Mutations in a minibinder against phosphoglycolate phosphatase

Target, a bacterial phosphoglycolate phosphatase: MIDVKALIFDIDGTLVDSFEAYHNVFNQGIAEFGNGPVSREALRDYLAKGLSLREILQNVFLSPVDDAVYEACRGKIFQLFKEVELEGVTPFEGTEALFRSLKDKGIKIGIATGRTSSPEDEWLRFRRLGLDGFISALVTSREVEHRKPAPDAIIECSRRLDVPLRQCVVVGDTESDIVAAKEAGAIAVAVTTGQENEDVLLKAKPELVLKDLGNLLAYLEEQKPFHAQSKE

Starting binder: MSEEDFERLEDILDRMGEIYEEEGELDEDLLEELFELEEANPGLSIHMQPGEDVVAFMVEVDGRLFIKILYKR

Here is the predicted structure of the unmutated complex.
Amino acid sequence: MIDVKALIFDIDGTLVDSFEAYHNVFNQGIAEFGNGPVSREALRDYLAKGLSLREILQNVFLSPVDDAVYEACRGKIFQLFKEVELEGVTPFEGTEALFRSLKDKGIKIGIATGRTSSPEDEWLRFRRLGLDGFISALVTSREVEHRKPAPDAIIECSRRLDVPLRQCVVVGDTESDIVAAKEAGAIAVAVTTGQENEDVLLKAKPELVLKDLGNLLAYLEEQKPFHAQSKE
Amino acid sequence: MSEEDFERLEDILDRMGEIYEEEGELDEDLLEELFELEEANPGLSIHMQPGEDVVAFMVEVDGRLFIKILYKR
């Protein structure tokens, strides 16, 4: 058995609901032009089809989208999203409870993100979320030579945590996260809270697949008898 | 949890891993031994997740988290 000493998390789609933040901002932007909200599912479907913002607006506006309307709406959406980025994106439900559970068990928490922002900015965002006190190490892609799917950020995070890679569990929502974890020699855990298709995640061969962080918290806090589990 | 029971836990999981690697199936007698061990030890909690080519065991022993991953050949 491996004695788990650290968890290393990605940010977007793993700890924070970056898609929900964009969805809220998108709906605020189009509302200024007299349009009703687009559902989360509809916006996801447009993005999965590879539609541009202009093509999405053409599908959701009640009136024709000329260049002036497009630029004004695009400008508003980007302004609103920039404001959300400065304040910090809302964590997925259960993130703080999970961090408390890990800390109570003496398990260190690290962050290895593909974001190109400065480490100072990411620490400030976690402080605004009230989560900085749980985090022992944070590595951005700006601080390493090779970005995910290369293992560099995970290796550096393990070093800063002072925990051997073989005792680290990496949690992420993309194929790049899983590939990077396995290349580093860490245990790879996939969550399905991001936008990546589950079949793509499974092709990267994670050791564990969880619906969300609440699923992970339940495994740490719940006392379900093993015999009952093995018959399900 | 006694040192003897912890050593037995590791041995059961190691033997189950050897069988799973070769046969692609979990040994039912070893699963029953895990149940008996959990029932005998209040500080032991075992969670199992079967995957396509792996089985993950998340094991808590007196507040310490362990993981055992079984890989099939």
């Amino acid at each position: 058995m491996i004695d788990v000493k650290a968890l290393i998390f990605d940010i977007d789609g793993t700890l924070v609901d970056s898609f929900e933040a964009y969805h809220n901002v998108f709906n605020q932007g189009i509302a200024e032009f007299g349009n009703g909200p687009v559902s989360r599912e509809a916006l996801r479907d447009y993005l999965a089809k590879g539609l541009s913002l202009r093509e999405i607006l053409q599908n959701v506006f009640l009136s024709p989208v000329d260049d002036a309307v497009y630029e004004a709406c695009r400008g508003k959406i980007f302004q609103l999203f920039k404001e959300v980025e400065l304040e910090g994106v809302t964590p997925f439900e259960g993130t703080e409870a999970l961090f408390r559970s890990l800390k109570d068990k003496g398990i260190k928490i690290g962050i290895a993100t593909g974001r190109t922002s400065s480490p100072e900015d990411e620490w400030l965002r976690f402080r605004r979320l009230g989560l900085d006190g749980f985090i022992s190490a944070l590595v951005t892609s700006r601080e390493v030579e090779h970005r995910k799917p290369a293992p560099d950020a995970i290796i550096e995070c393990s070093r800063r945590l002072d925990v051997p890679l073989r005792q680290c569990v990496v949690v992420g929502d993309t194929e790049s996260d899983i590939v990077a974890a396995k290349e580093a020699g860490a245990i790879a855990v996939a969550v399905t809270t991001g936008q990546e298709n589950e079949d793509v995640l499974l092709k990267a061969k994670p050791e564990l697949v969880l619906k969300d962080l609440g699923n992970l918290l339940a495994y740490l806090e719940e006392q379900k008898p093993f015999h009952a589990q093995s018959k399900e | 949890m006694s040192e003897e029971d912890f050593e037995r836990l590791e041995d059961i999981l190691d033997r189950m891993g050897e069988i799973y690697e070769e046969e692609g199936e979990l040994d039912e007698d070893l699963l029953e031994e895990l149940f008996e061990l959990e029932e005998a030890n209040p500080g032991l909690s075992i969670h199992m997740q079967p995957g396509e080519d792996v089985v993950a065991f998340m094991v808590e022993v007196d507040g310490r988290l362990f993981i055992k991953i079984l890989y099939k050949r």

All structures and binding outcomes here were predicted by computation, and none was checked by experiment.

1. With Glu38Trp in the binder's second helix, the predicted hold on the target tightened, and this became the parent sequence. The glutamate had touched target Phe226 and hydrogen-bonded to its backbone, whereas the indole lay against target Pro225. An aromatic face probably suited that proline ring well enough to offset contacts lost at binder Ile46 and Met48.

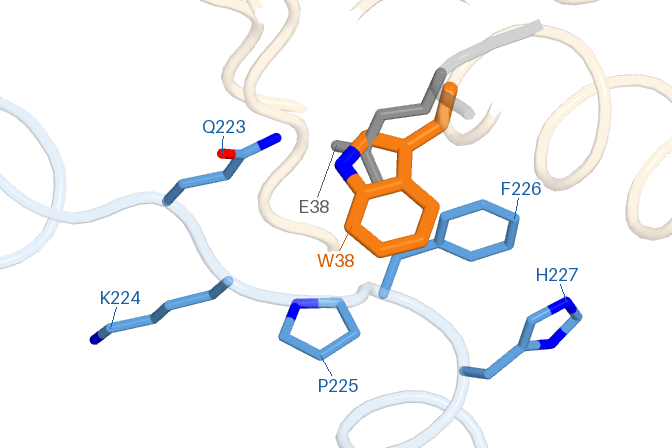
Glu38Trp beside target Lys224, Pro225 and Phe226, with the old side chain gray, the new one orange and target residues blue. Only one of the repeated predictions is pictured each time, with dashes for its possible hydrogen bonds; a bond that most other predictions lack is treated as absent in the text.

2. Asp53Trp, in a binder loop, greatly weakened the modelled interface and was discarded. The aspartate had only grazed target Lys205; tryptophan reached Leu202, Lys205 and Pro206 and hydrogen-bonded to the Pro206 backbone. Binder Met58 lost target Leu208, but the contacts hardly explained so large a drop.

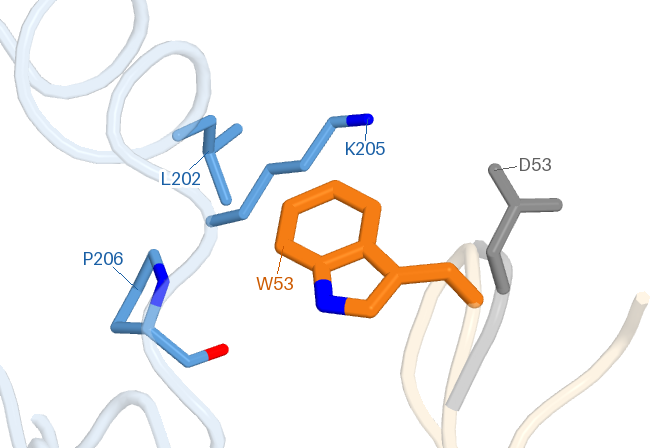
Asp53Trp with target Leu202, Lys205 and Pro206.

3. For Phe35Leu, binding was expected to hold about level, and the parent sequence stayed. Both side chains rested on target Phe226 from the second helix, suggesting that this contact did not need an aromatic ring.

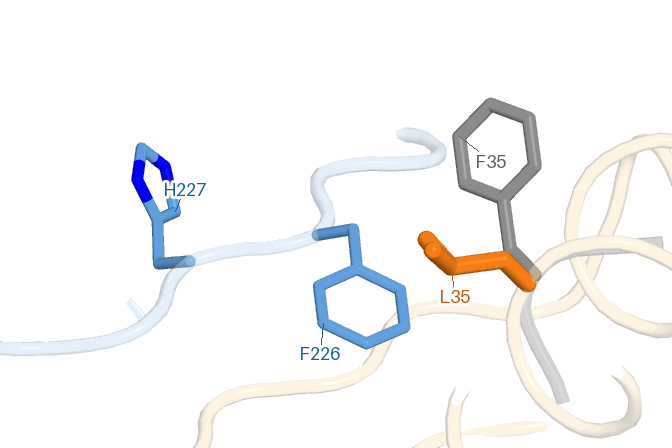
Phe35Leu with target Phe226 and His227.

4. With Gln49His/Glu60Arg/Arg64Met, the predicted grip loosened drastically, and the set was dropped. In the parent sequence, Gln49 had touched target Leu208 and bonded to the Val209 backbone, while Glu60 and Arg64 formed salt bridges with target Lys105 and Asp3. Removing both bridges and placing a positive charge near Lys105 may have hurt, but the mutant could not be placed reliably on the target, and no mutation could be singled out.

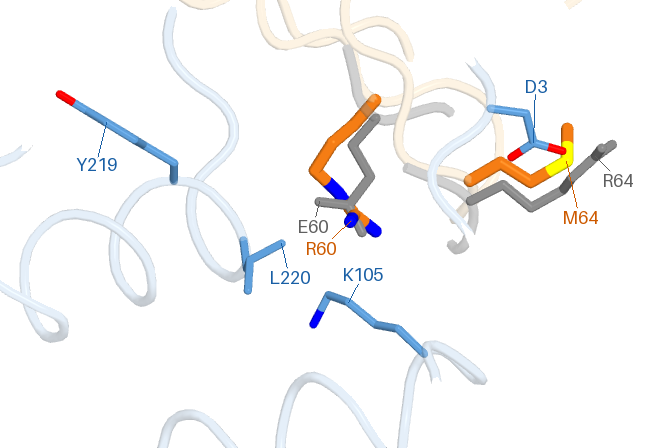
Glu60Arg and Arg64Met with target Asp3, Lys105, Tyr219 and Leu220.

5. Leu31Phe/Leu34Ile/Ile69Met weakened the computed interface and was not kept. Phe31 met target Phe226 more fully than leucine had, Ile34 still touched it, and Met69, on the third strand, added target Ile187 to its Glu207 contact. These apparent gains left the decline unexplained.

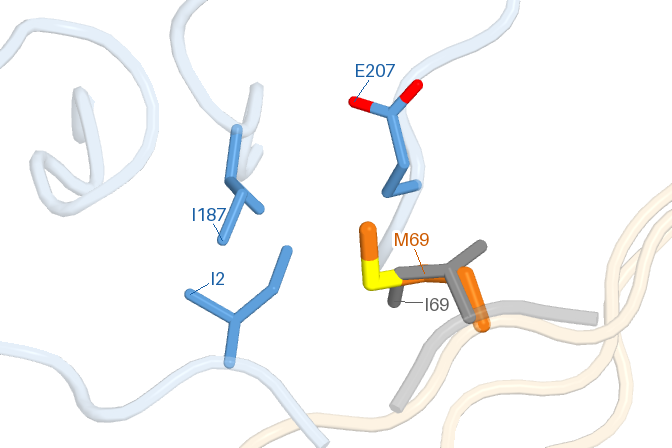
Ile69Met with target Ile2, Ile187 and Glu207.

6. For Gln49Glu, predicted binding fell sharply, so glutamine stayed. This first-strand residue still touched target Leu208, but exchanged its hydrogen bond to the Val209 backbone for one to target Tyr219, and binder Met58 lost Leu208. An amide can donate to a backbone carbonyl and a carboxylate cannot, which probably mattered, as might the cost of a charge beside leucine.

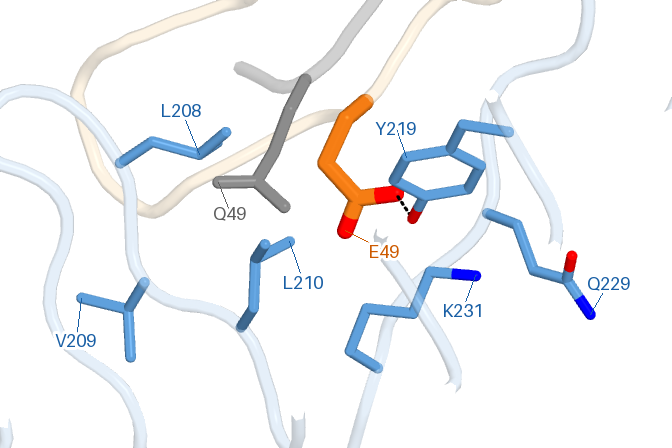
Gln49Glu with target Leu208, Val209 and Tyr219.

7. With Met48Ser, the modelled hold tightened, giving a new parent sequence. Methionine had leaned on target Ser230. Serine instead paired backbone to backbone with target His227, touched Ala228 and hydrogen-bonded to the Gln229 backbone, while binder Glu25 gained a salt bridge with target Lys231. The small polar side chain seemed to let the target's C-terminal tail settle along the first strand.

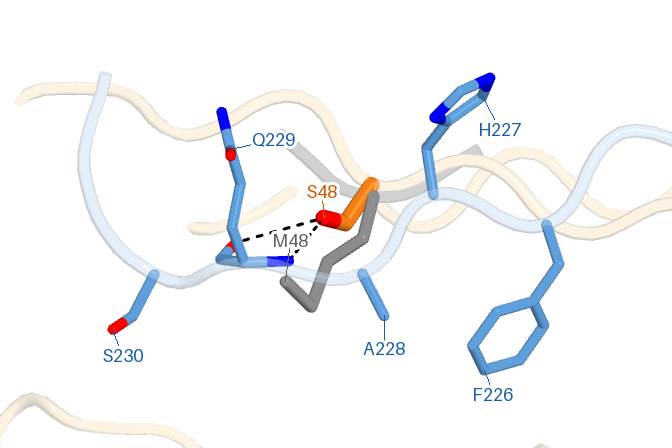
Met48Ser with target residues Phe226 to Ser230.

8. Gly51Arg/Glu60Met strengthened the predicted interface, and both mutations were carried forward. Arg51 reached target Val209, where glycine had made no lasting contact. On the second strand, Met60 gave up the salt bridge with target Lys105 and a backbone hydrogen bond to Tyr219, lying instead against Lys105 and Leu220. Added nonpolar contact may have helped at either site, but the credit could not be divided.

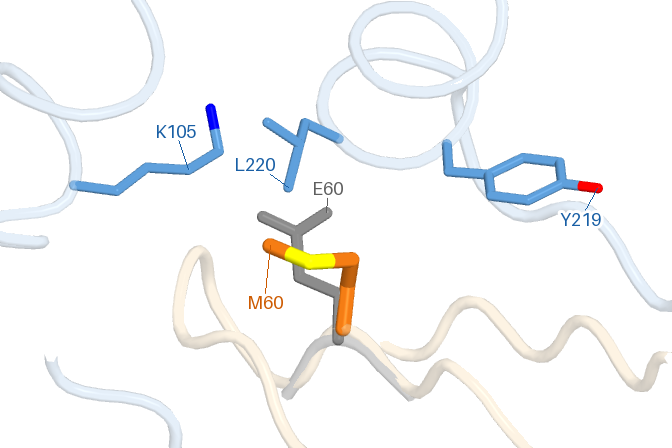
Glu60Met with target Lys105, Tyr219 and Leu220.

9. For Leu26Val/Ser45Asn, expected binding fell, and the pair was rejected. The shorter valine lost leucine's contact with target Ser230. Serine had touched target Pro225 and bonded to the backbones of Glu222 and Lys224; asparagine bonded to those of Tyr219 and Glu222. Binder Trp38 also lost its bonds to Lys224, and Phe35 its contact with Phe226, so the tail was perhaps less well seated.

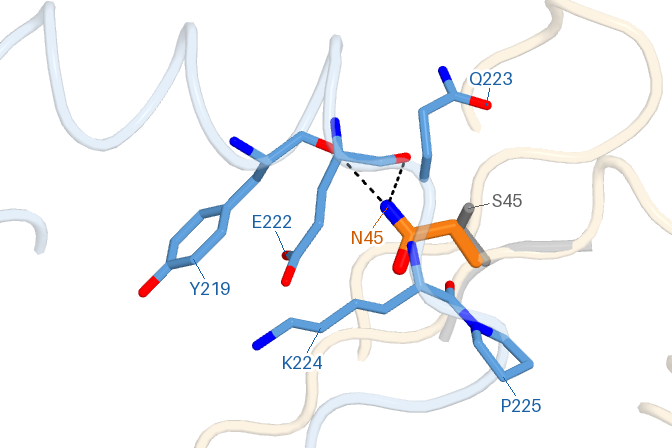
Ser45Asn with target Tyr219, Glu222, Lys224 and Pro225.

10. With Trp38Tyr/Arg51Met, the computed hold loosened, and the parent sequence stood. Tyrosine covered target Lys224, Pro225 and Phe226, as tryptophan had by this stage, but lacked its hydrogen bond to the Pro225 backbone. Met51 still touched target Val209. The loss of either the indole or the positive charge could have been responsible.

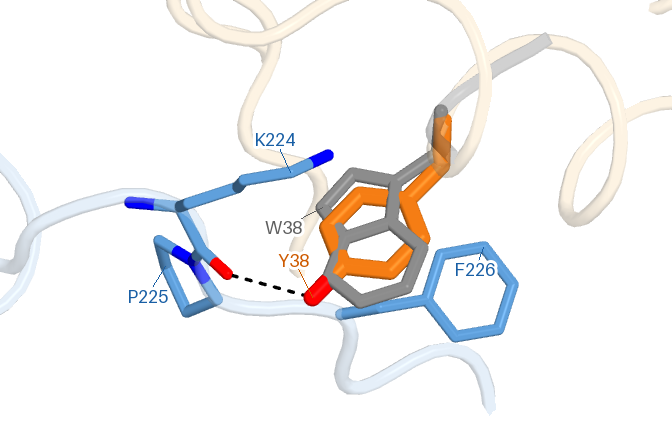
Trp38Tyr with target Lys224, Pro225 and Phe226.

11. Met58Lys weakened the modelled interface and was set aside. Lysine kept this second-strand position's contacts with target Leu208 and Tyr219 and added a backbone hydrogen bond to the latter, while binder His47 lost its bond to target Glu222 and its contact with Pro225. A charge was probably unwelcome on this hydrophobic patch.

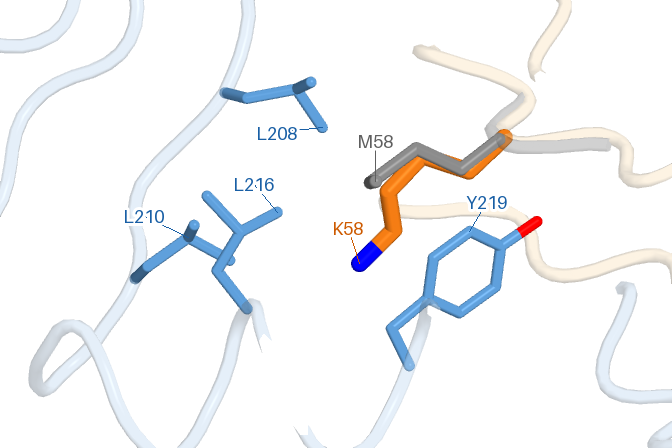
Met58Lys with target Leu208, Leu210, Leu216 and Tyr219.

12. For Glu25Asn/Pro50Lys/Met58Asn, predicted binding fell steeply, and none was retained. Glu25 and Pro50 had both touched target Lys231, with Pro50 also reaching Glu232, and Met58 had covered target Leu208 and Tyr219. No dependable bound structure emerged. A polar residue at 58 would fit the previous round's result, though the other mutations could equally have contributed.

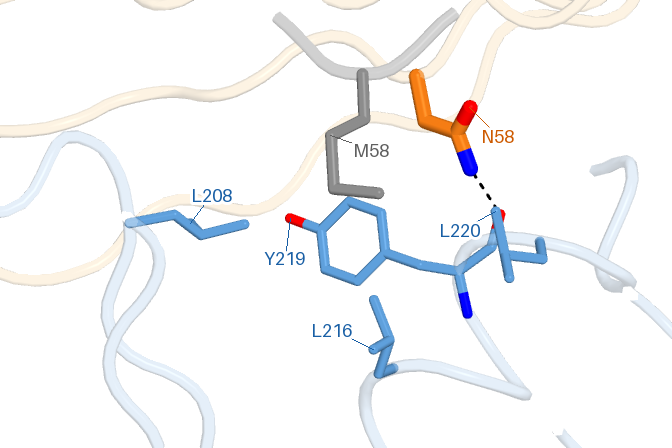
Met58Asn with target Leu208, Leu216, Tyr219 and Leu220.

13. With Ala56Leu, the predicted grip loosened, so alanine remained. Leucine added target Glu207 to the existing Leu208 contact, but along the same strand binder Met58 lost Leu208 and Met60 lost target Leu220. The extra bulk may have propped the strand away from the target.

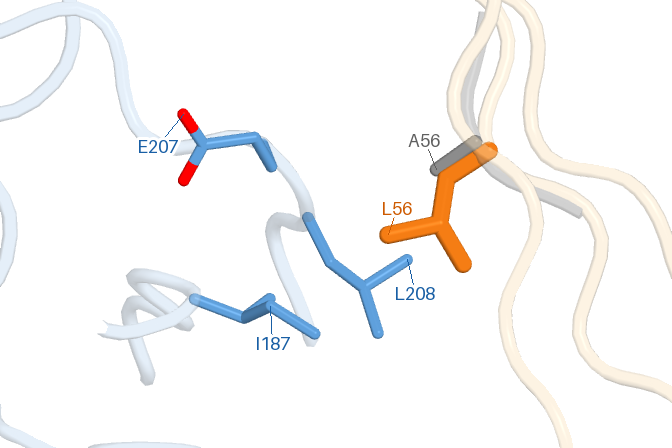
Ala56Leu with target Ile187, Glu207 and Leu208.

14. Gln49Asn/Glu52Pro/Met58Ile strengthened the computed interface and became the parent sequence. Asn49 preserved the contact with target Leu208 and the bond to the Val209 backbone, and added one to Tyr219. Ile58 kept hydrophobic contact with Leu208 and Tyr219. Pro52 made no lasting contact where glutamate had brushed target Glu232, though it may have stiffened its loop. Binder Ser45 lost its bonds to the target backbone, so these appeared dispensable. No mutation was tested alone.

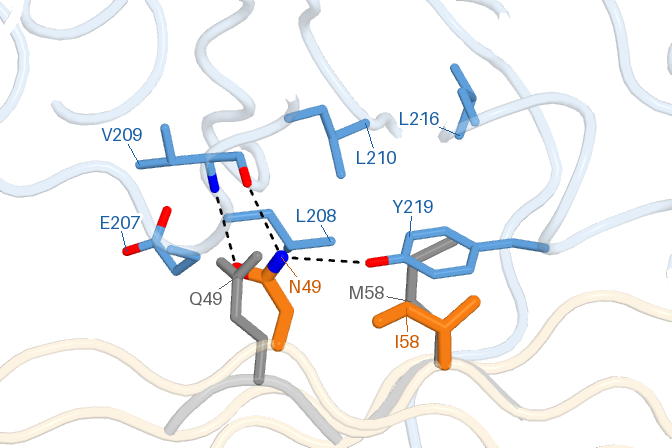
Gln49Asn and Met58Ile with target Leu208, Val209 and Tyr219.

15. For Arg51Lys, binding was expected to stay much the same, and arginine was retained. Lysine kept the contact with target Val209 and gained Leu202, while giving up arginine's packing and hydrogen bond at Pro206. Either long, basic side chain seemed adequate.

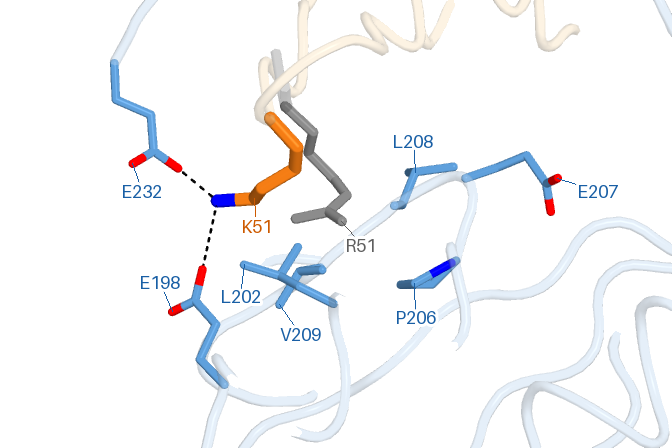
Arg51Lys with target Leu202, Pro206 and Val209.

16. With Asn41Trp, the predicted hold was essentially unchanged, and the mutation was not adopted. This loop residue bonded to target Lys224 through its own backbone in both versions, which probably explained why the side chain mattered little.

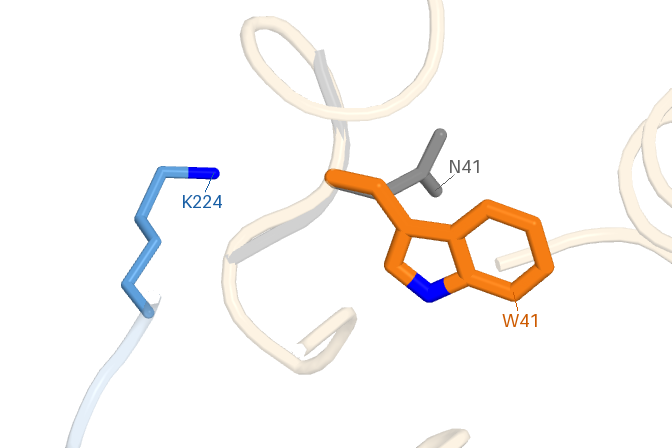
Asn41Trp with target Lys224.

The best design came from round 14 and carried Glu38Trp/Met48Ser/Gln49Asn/Gly51Arg/Glu52Pro/Met58Ile/Glu60Met. Its interface was modelled with confidence, and its predicted binding was far better than that of the starting binder.

Final binder: MSEEDFERLEDILDRMGEIYEEEGELDEDLLEELFELWEANPGLSIHSNPRPDVVAFIVMVDGRLFIKILYKR

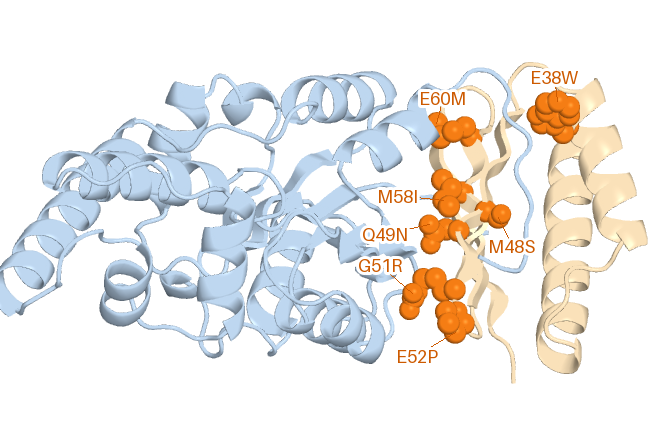
The final complex, with the target pale blue, the binder pale orange and side chains that differ from the start as orange spheres.

The predictions favored a binder that engaged both ends of the target chain. At the N-terminus, binder Phe6, Leu9 and Leu13 surrounded target Met1, Leu65 and Ile67 paired with the backbone of target Val4 and Ile2, and Arg64 met target Asp3, although none of these was varied alone. Along the C-terminal tail, the preference was for tryptophan at binder position 38 against target Pro225, nonpolar residues at 34 and 35 against Phe226, and a small serine at 48, whose backbone joined that of Ile46 in pairing with the target.

Around target Leu208, Val209 and Tyr219, the predictions favored a neutral amide at binder position 49, a small residue at 56 and a hydrophobic one at 58. Arginine or lysine served at 51, and methionine at 60 was accommodated against target Lys105 and Leu220. They disfavored an acid at 49, lysine at 58 and added bulk at 53 or 56, even where the larger side chain touched more of the target.